# Fitting a nanobody to the helices of Chlamydomonas MED31

This site poses a problem of mixed chemistry: its helices display phenylalanines and aliphatic side chains beside glutamates, glutamines and a histidine. A binder has to cover the greasy groups without leaving polar ones buried and unpaired. The target was Mediator of RNA polymerase II transcription subunit 31 (MED31) from Chlamydomonas, and the binder was a 112-residue nanobody.

Target sequence: MTPDVMDIDSNQRRRCGEMETGCSNHQRAVIELEFVQCLANPHYLNWLAQNRYFEDQAFCNYLAYLQYWRQPEYSKFIQYPHCLFFLELVQSSEFRKAVANNLVSDFIHTQQYNFWKNYAVNRANEAV

Starting nanobody: EVQLVESGGGLVQAGGSLRLSCVASGITIEDNVMAWYRQPPGNERDWVATIFGDLIFYADSVKGRFTVSRDNAKNTLYLQMNSLEPEDTATYYCWDFWGIIWGQGTLVTVSS

Computed backbone of the complex, before any changes:
């Protein structure tokens, strides 16, 4: 089954739905893009884990489906590239279980914050 | 300038083992988030493992067979690969998670 939004050339039946609500298929792709980019937020991943979303096989299948955003023709629309790497991490059952722990999610968030806080300073110190 | 240099790849028979090394300069591996990726021939890069401080996360396909470690004195990240399968054939890359910096890669070929 191809549950595609942007990638799929919908068959005639799906294309009929798109012709009636064509903007809604585009809106679904925009919503997917926004969702994928939220995965760069460790606290959101923590919330998903604590609310048992990772225990829903359909949701996990959806996360696997969203990996198509890693393809060059789709990744060019990504503003927060780390979201694609978190999307890869959430395919790991170990990561899904670990991120439910607030201490783990806080640790990841602190690492992320420290990286971006220091980014401009480190670039300035490395400038030739 | 950050540089990552992988080594230790080669040809190995199925069921065998290899240890890959990634020597880093310009960053301290202990203080950064590091990962291993692999790119099978003709395919996209696949995530293998990520080390976040004392935490290590593995892709389900390699869990139990692969182990990440580091030697802080040598600023080197390791990937110990056991029970290798032909599907593990790929170019393996060391990766700086936050900086999005890749090494040049080291080829691992697993023959059946």
């Amino acid at each position: 089954m191809t549950p595609d939004v942007m990638d799929i050339d919908s068959n005639q039946r799906r294309r009929c739905g798109e012709m009636e609500t064509g903007c809604s298929n585009h809106q679904r792709a925009v919503i997917e893009l926004e969702f994928v980019q939220c995965l760069a937020n460790p606290h959101y991943l923590n919330w998903l884990a604590q609310n048992r979303y990772f225990e829903d096989q359909a949701f996990c299948n959806y996360l696997a489906y969203l990996q198509y955003w890693r393809q060059p023709e789709y990744s060019k629309f990504i503003q927060y590239p780390h979201c694609l790497f978190f999307l890869e991490l959430v395919q790991s059952s170990e990561f899904r279980k670990a991120v439910a722990n607030n201490l783990v999610s806080d640790f990841i968030h602190t690492q992320q914050y420290n990286f971006w806080k220091n980014y401009a300073v480190n670039r300035a110190n490395e400038a030739v | 300038e950050v540089q990552l240099v992988e080594s230790g790849g080669g040809l190995v028979q199925a069921g065998g083992s290899l240890r890959l090394s990634c020597v880093a300069s310009g960053i301290t591996i202990e203080d950064n988030v590091m990962a291993w990726y692999r790119q099978p021939p003709g395919n996209e890069r696949d995530w293998v493992a990520t080390i976040f401080g004392d935490l290590i996360f593995y892709a389900d396909s390699v869990k139990g067979r692969f182990t990440v470690s580091r030697d802080n004195a040598k600023n080197t990240l390791y990937l110990q690969m056991n029970s290798l399968e032909p599907e593990d054939t790929a170019t393996y890359y060391c990766w700086d998670f936050w900086g999005i910096i890749w090494g040049q890669g080291t080829l691992v070929t697993v023959s059946s």

Every structure and effect on binding here came from computational prediction, and none was measured. Numbering runs sequentially along each chain, without an antibody scheme. Edits always refer to the binder, and each mutant was compared with the template, meaning the best design up to that point.

## CDR2 and the surface around target F95 and F107

Following F57->Y, the complex showed severely impaired predicted binding. Binder F57 had rested against target E94, F95 and A98, whereas the mutant could not be placed reliably. Tyrosine adds only a hydroxyl, so this spot may have lacked room or a partner for it.

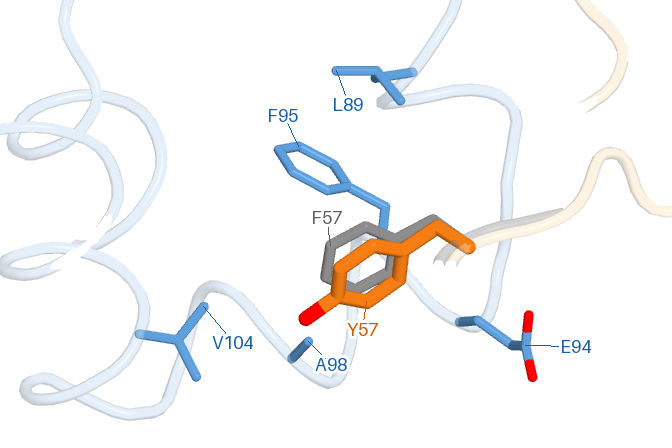
F57->Y overlaid on the template's pose near target E94, F95 and A98, with the old side chain gray, the new one orange and target residues blue. Each close-up shows one of several predicted models, with close polar atoms joined by dashes; some don't hold up in repeat predictions, and the text doesn't count them.

With G53->F, the nanobody was predicted to rank far below the template. The glycine had only grazed target F107. An aromatic partner looks attractive there, but no dependable pose emerged, perhaps because the ring crowded the loop.

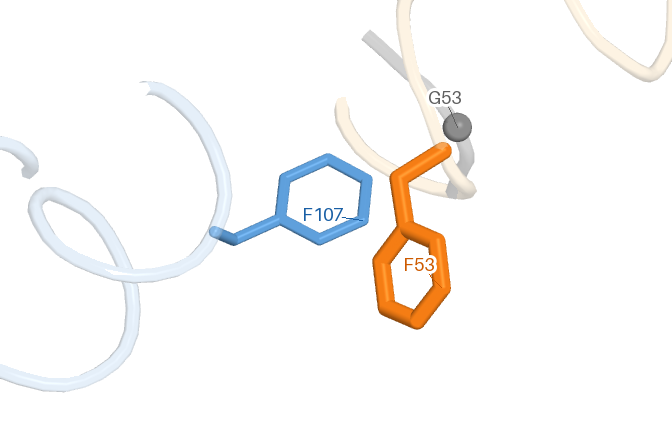
G53->F overlaid on the template's pose beside target F107.

Owing to D31->N + F52->Y, the modelled complex weakened sharply and its arrangement became uncertain. Binder D31 in CDR1 had skimmed target Q111, while F52 lay against target L89, F107 and I108. Burying a hydroxyl among those hydrocarbons was a plausible cost, although neither edit was tested alone.

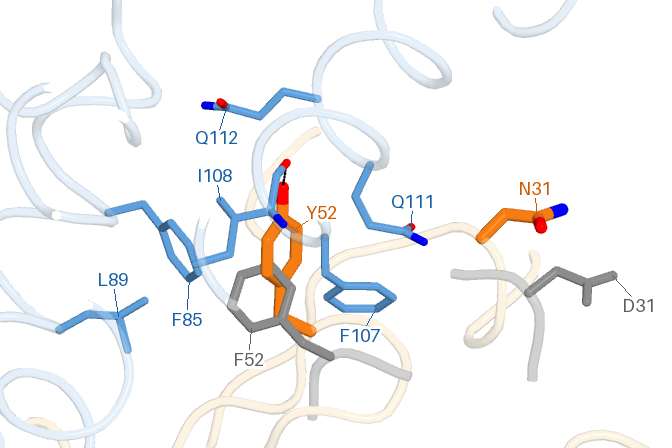
D31->N + F52->Y with target L89, F107, I108 and Q111.

When F52->M was made, predicted recognition of the target improved, and this mutant became the template. Methionine kept target F107 and I108 and exchanged L89 for F95. Binder T50 picked up target L89, and binder D31 gained a backbone hydrogen bond with target Q111, though two contacts elsewhere disappeared. A flexible nonpolar chain probably fitted this patch better than a rigid ring.

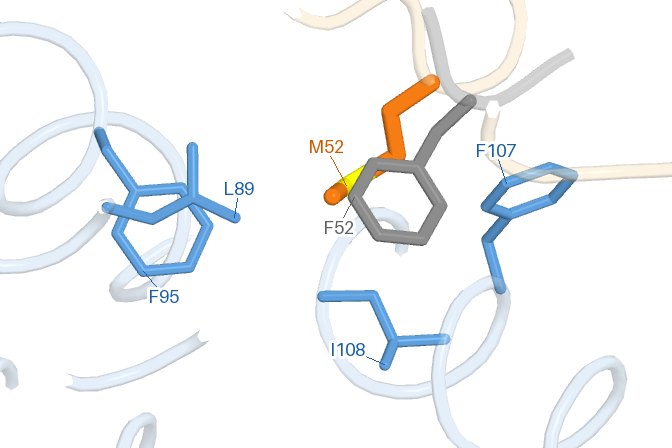
F52->M among target L89, F95, F107 and I108.

With V33->I + G53->D, the computed association seemed to improve, and both edits were carried forward. Binder I33 brushed target F107 as well as Q111, and D53 settled against target F107. Aspartate may have supplied contact surface without phenylalanine's bulk, but the credit could not be divided between the edits.

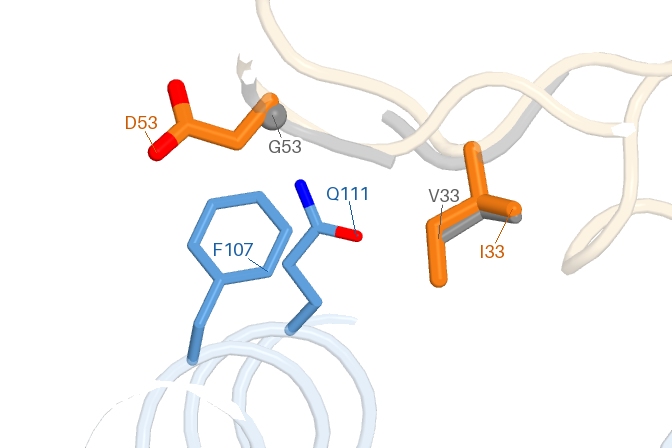
V33->I + G53->D beside target F107 and Q111.

## CDR3 at target H82, and the neighbouring loops

The F97->M + W98->T mutant was judged about equivalent in predicted binding, so the template stayed. M97 retained target H82, F85 and F86, including the backbone hydrogen bond to H82, and reached Q111 and Q112. W98 had spanned target H82, F86, Q111, Q112 and F115, of which threonine kept only Q111. New packing by binder I33 against target F85, F107 and I108 may have offset that loss.

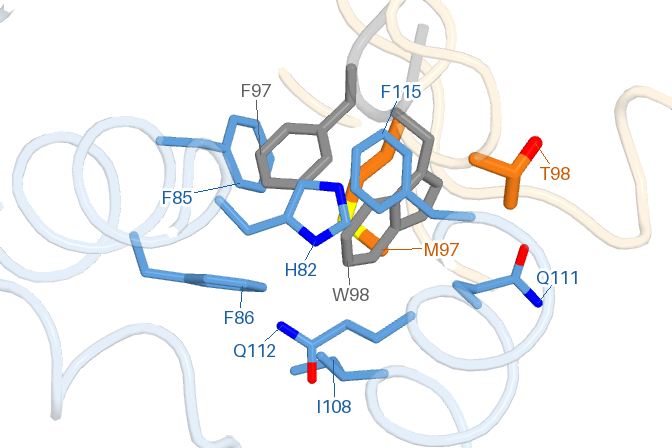
F97->M + W98->T with target H82, F85, F86, Q111 and F115.

Following D31->E + M52->E, predicted binding was greatly impaired, and no reliable pose remained. M52 had nestled among target F95, F107 and I108, where a carboxylate would shed water without finding a partner. That was the likelier culprit, though E31 could also have disturbed the backbone bond to target Q111.

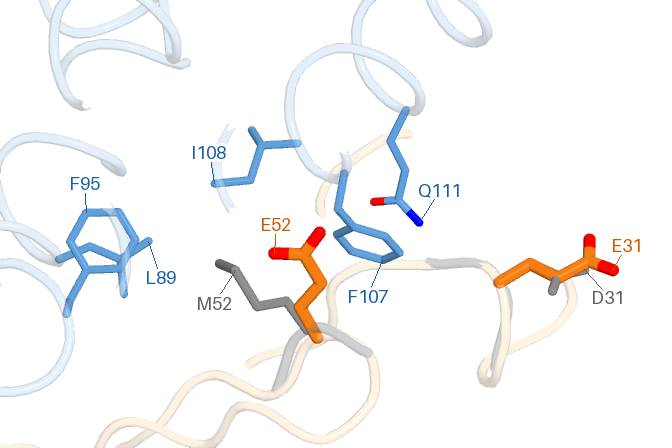
D31->E + M52->E overlaid on the template's pose near target F95, F107, I108 and Q111.

With F57->W + F97->L, the nanobody fell far below the template as a predicted binder and could not be positioned with confidence. Tryptophan may have been too large beside target F95 and A98, or leucine may have covered target H82, F85 and F86 poorly.

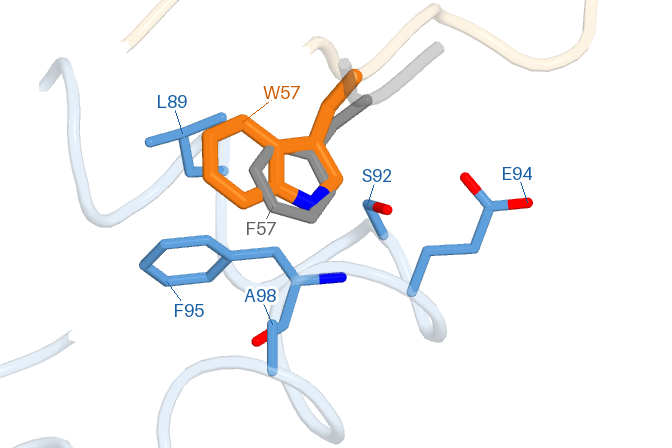
F57->W near target L89, E94, F95 and A98.

## CDR1 and the surroundings of target Q111

Owing to D31->V + L55->T, the complex was predicted to weaken greatly. V31 preserved the backbone bond to target Q111, while T55 in CDR2 lost leucine's contact with target V104. That contact had also vanished in F97->M + W98->T at no net cost, so the contacts did not fully explain this drop.

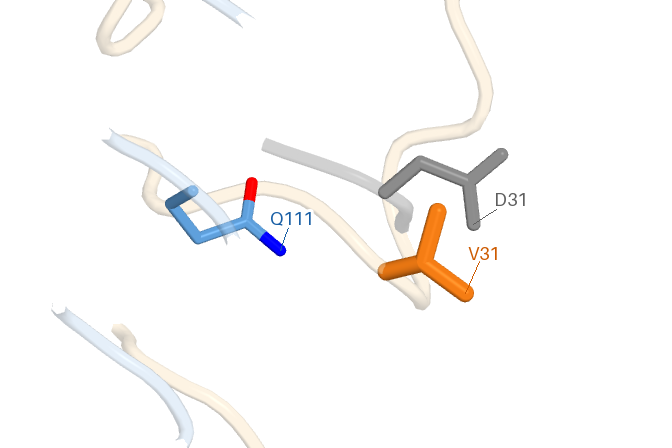
D31->V beside target Q111.

Once I33->Q + W98->F was introduced, predicted recognition deteriorated badly, leaving no trustworthy pose. Since the much smaller threonine had been tolerated at 98 alongside M97, suspicion fell on the polar glutamine near target F107. It may have been unable to compensate for the missing tryptophan as isoleucine apparently had.

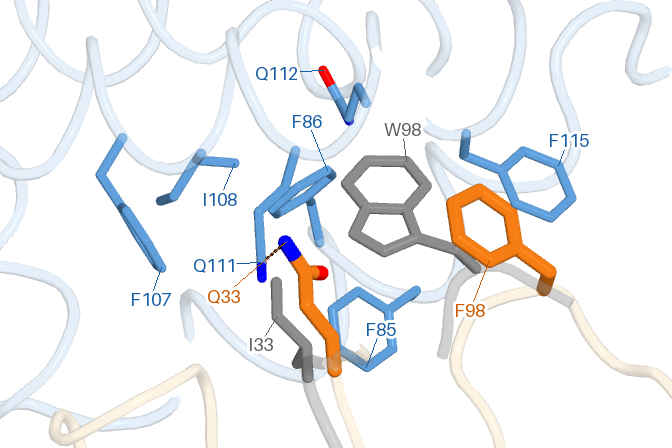
I33->Q + W98->F with target F85, F86, F107, Q111 and F115.

With N32->F + I33->L, the modelled association seemed to deteriorate. F32 merely grazed target Q111, as asparagine had, while L33 gained target F85 and a backbone bond to Q111. However, binder W98 lost target F86 and its backbone bond to H82, and binder L55 left target V104. The local gains possibly came at the expense of the other loops.

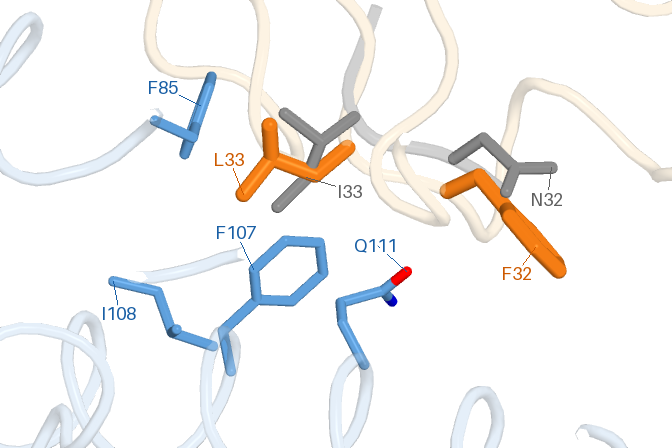
N32->F + I33->L near target F85, F107, I108 and Q111.

The N32->H mutant was scored against the template, and its predicted binding was roughly equivalent, so it was not kept. Histidine also stayed at the fringe of target Q111. Binder I33 engaged target F107 and Q111 more closely, perhaps balancing lost hydrogen bonds to target E88 and H82.

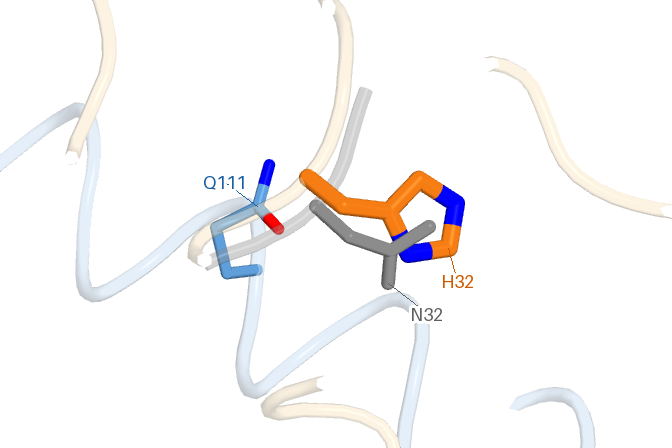
N32->H beside target Q111.

Following D31->N + W98->K, the complex showed improved predicted binding, making this the new template. N31 kept the backbone bond to target Q111. Lysine gave up tryptophan's broad packing and only skimmed target Q111, N114 and F115, while binder I33 closed onto target F85, F107 and I108. The same shift had accompanied T98, suggesting that removing the ring let CDR1 settle. The pair also made the binder more positive, but neither edit's contribution was isolated.

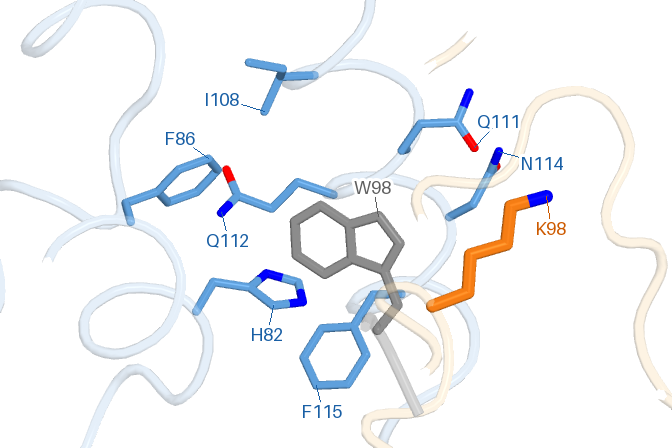
W98->K with target H82, F86, Q111, N114 and F115.

With N32->Q, predicted binding ranked alongside that of the template, which was retained. Glutamine again made only glancing contact with target Q111, consistent with a peripheral position. Binder I33 added a backbone bond to target Q111, and binder M52 traded target F107 for F85.

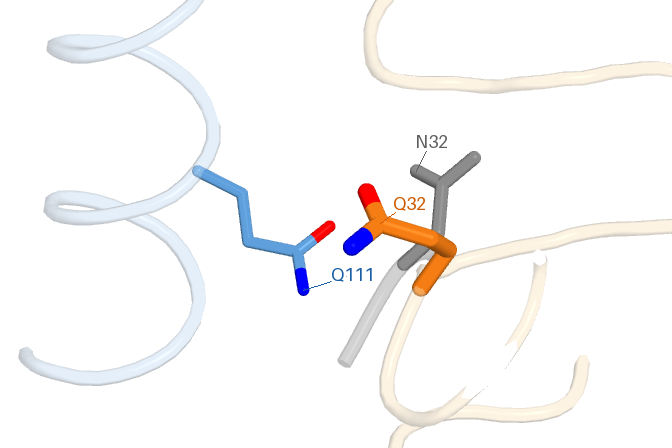
N32->Q beside target Q111.

## Aromatic contacts around target F85 and F95

Owing to N31->M + W95->V, the computed complex weakened markedly. M31 maintained the backbone bond to target Q111, but V95 in CDR3 hardly reached target F85, which tryptophan had covered. Binder I33 and T50 lost that ring too, although binder Y37 gained it. Poorer enclosure of F85 was a reasonable explanation, without excluding a cost from methionine.

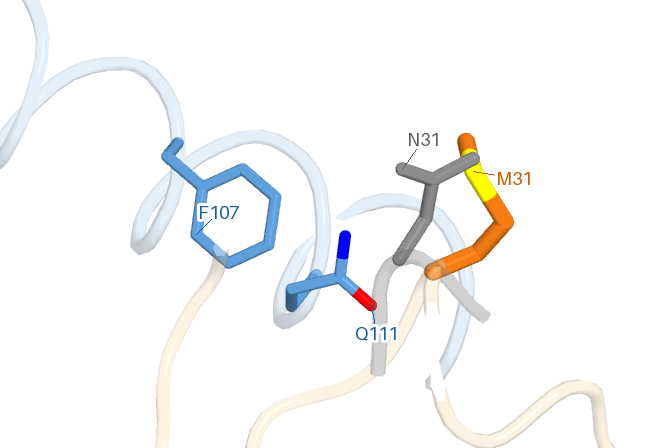
N31->M near target F107 and Q111.

When D53->W + F57->Y was made, predicted recognition deteriorated steeply, with no convincing pose. D53 had lain against target F107, and F57 against target L89, E94, F95 and A98. This echoed the earlier single edits, in which a ring at 53 and tyrosine at 57 had each been damaging.

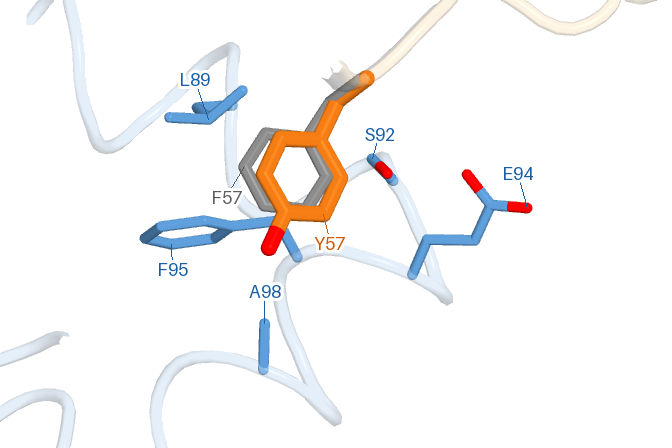
F57->Y overlaid on the template's pose near target L89, E94, F95 and A98.

## The whole interface

The best design carried D31->N + V33->I + F52->M + G53->D + W98->K. It had a confidently modelled interface and was predicted to bind far better than the starting nanobody.

Final sequence: EVQLVESGGGLVQAGGSLRLSCVASGITIENNIMAWYRQPPGNERDWVATIMDDLIFYADSVKGRFTVSRDNAKNTLYLQMNSLEPEDTATYYCWDFKGIIWGQGTLVTVSS

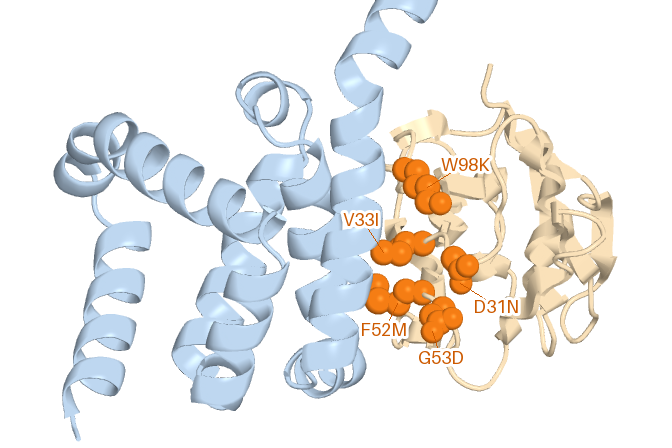
The final complex, with the target pale blue, the binder pale orange and side chains that differ from the start as orange spheres.

The predictions favored a nonpolar, nonaromatic centre, with binder I33 and M52 covering target F107 and I108. Around it, binder F57 met target L89 and F95, and binder W95 and F97 met target F85, although methionine was tolerated at 97 alongside T98. Backbone hydrogen bonds to target Q111 and H82 supported this core, as did two unedited framework contacts: binder W47 against target E88 and L89, and a salt bridge from binder K63 to target E94.

At the binder's edges, the predictions favored polar residues: asparagine at 31 paired with lysine at 98, aspartate at 53, and asparagine, histidine or glutamine at 32. They argued most directly against tyrosine at 57 and a bulky ring at 53. On the weaker evidence of paired edits, they also disfavored a hydroxyl or charge at 52, glutamine at 33, tryptophan at 57, a greasy residue at 31 and a small one at 95.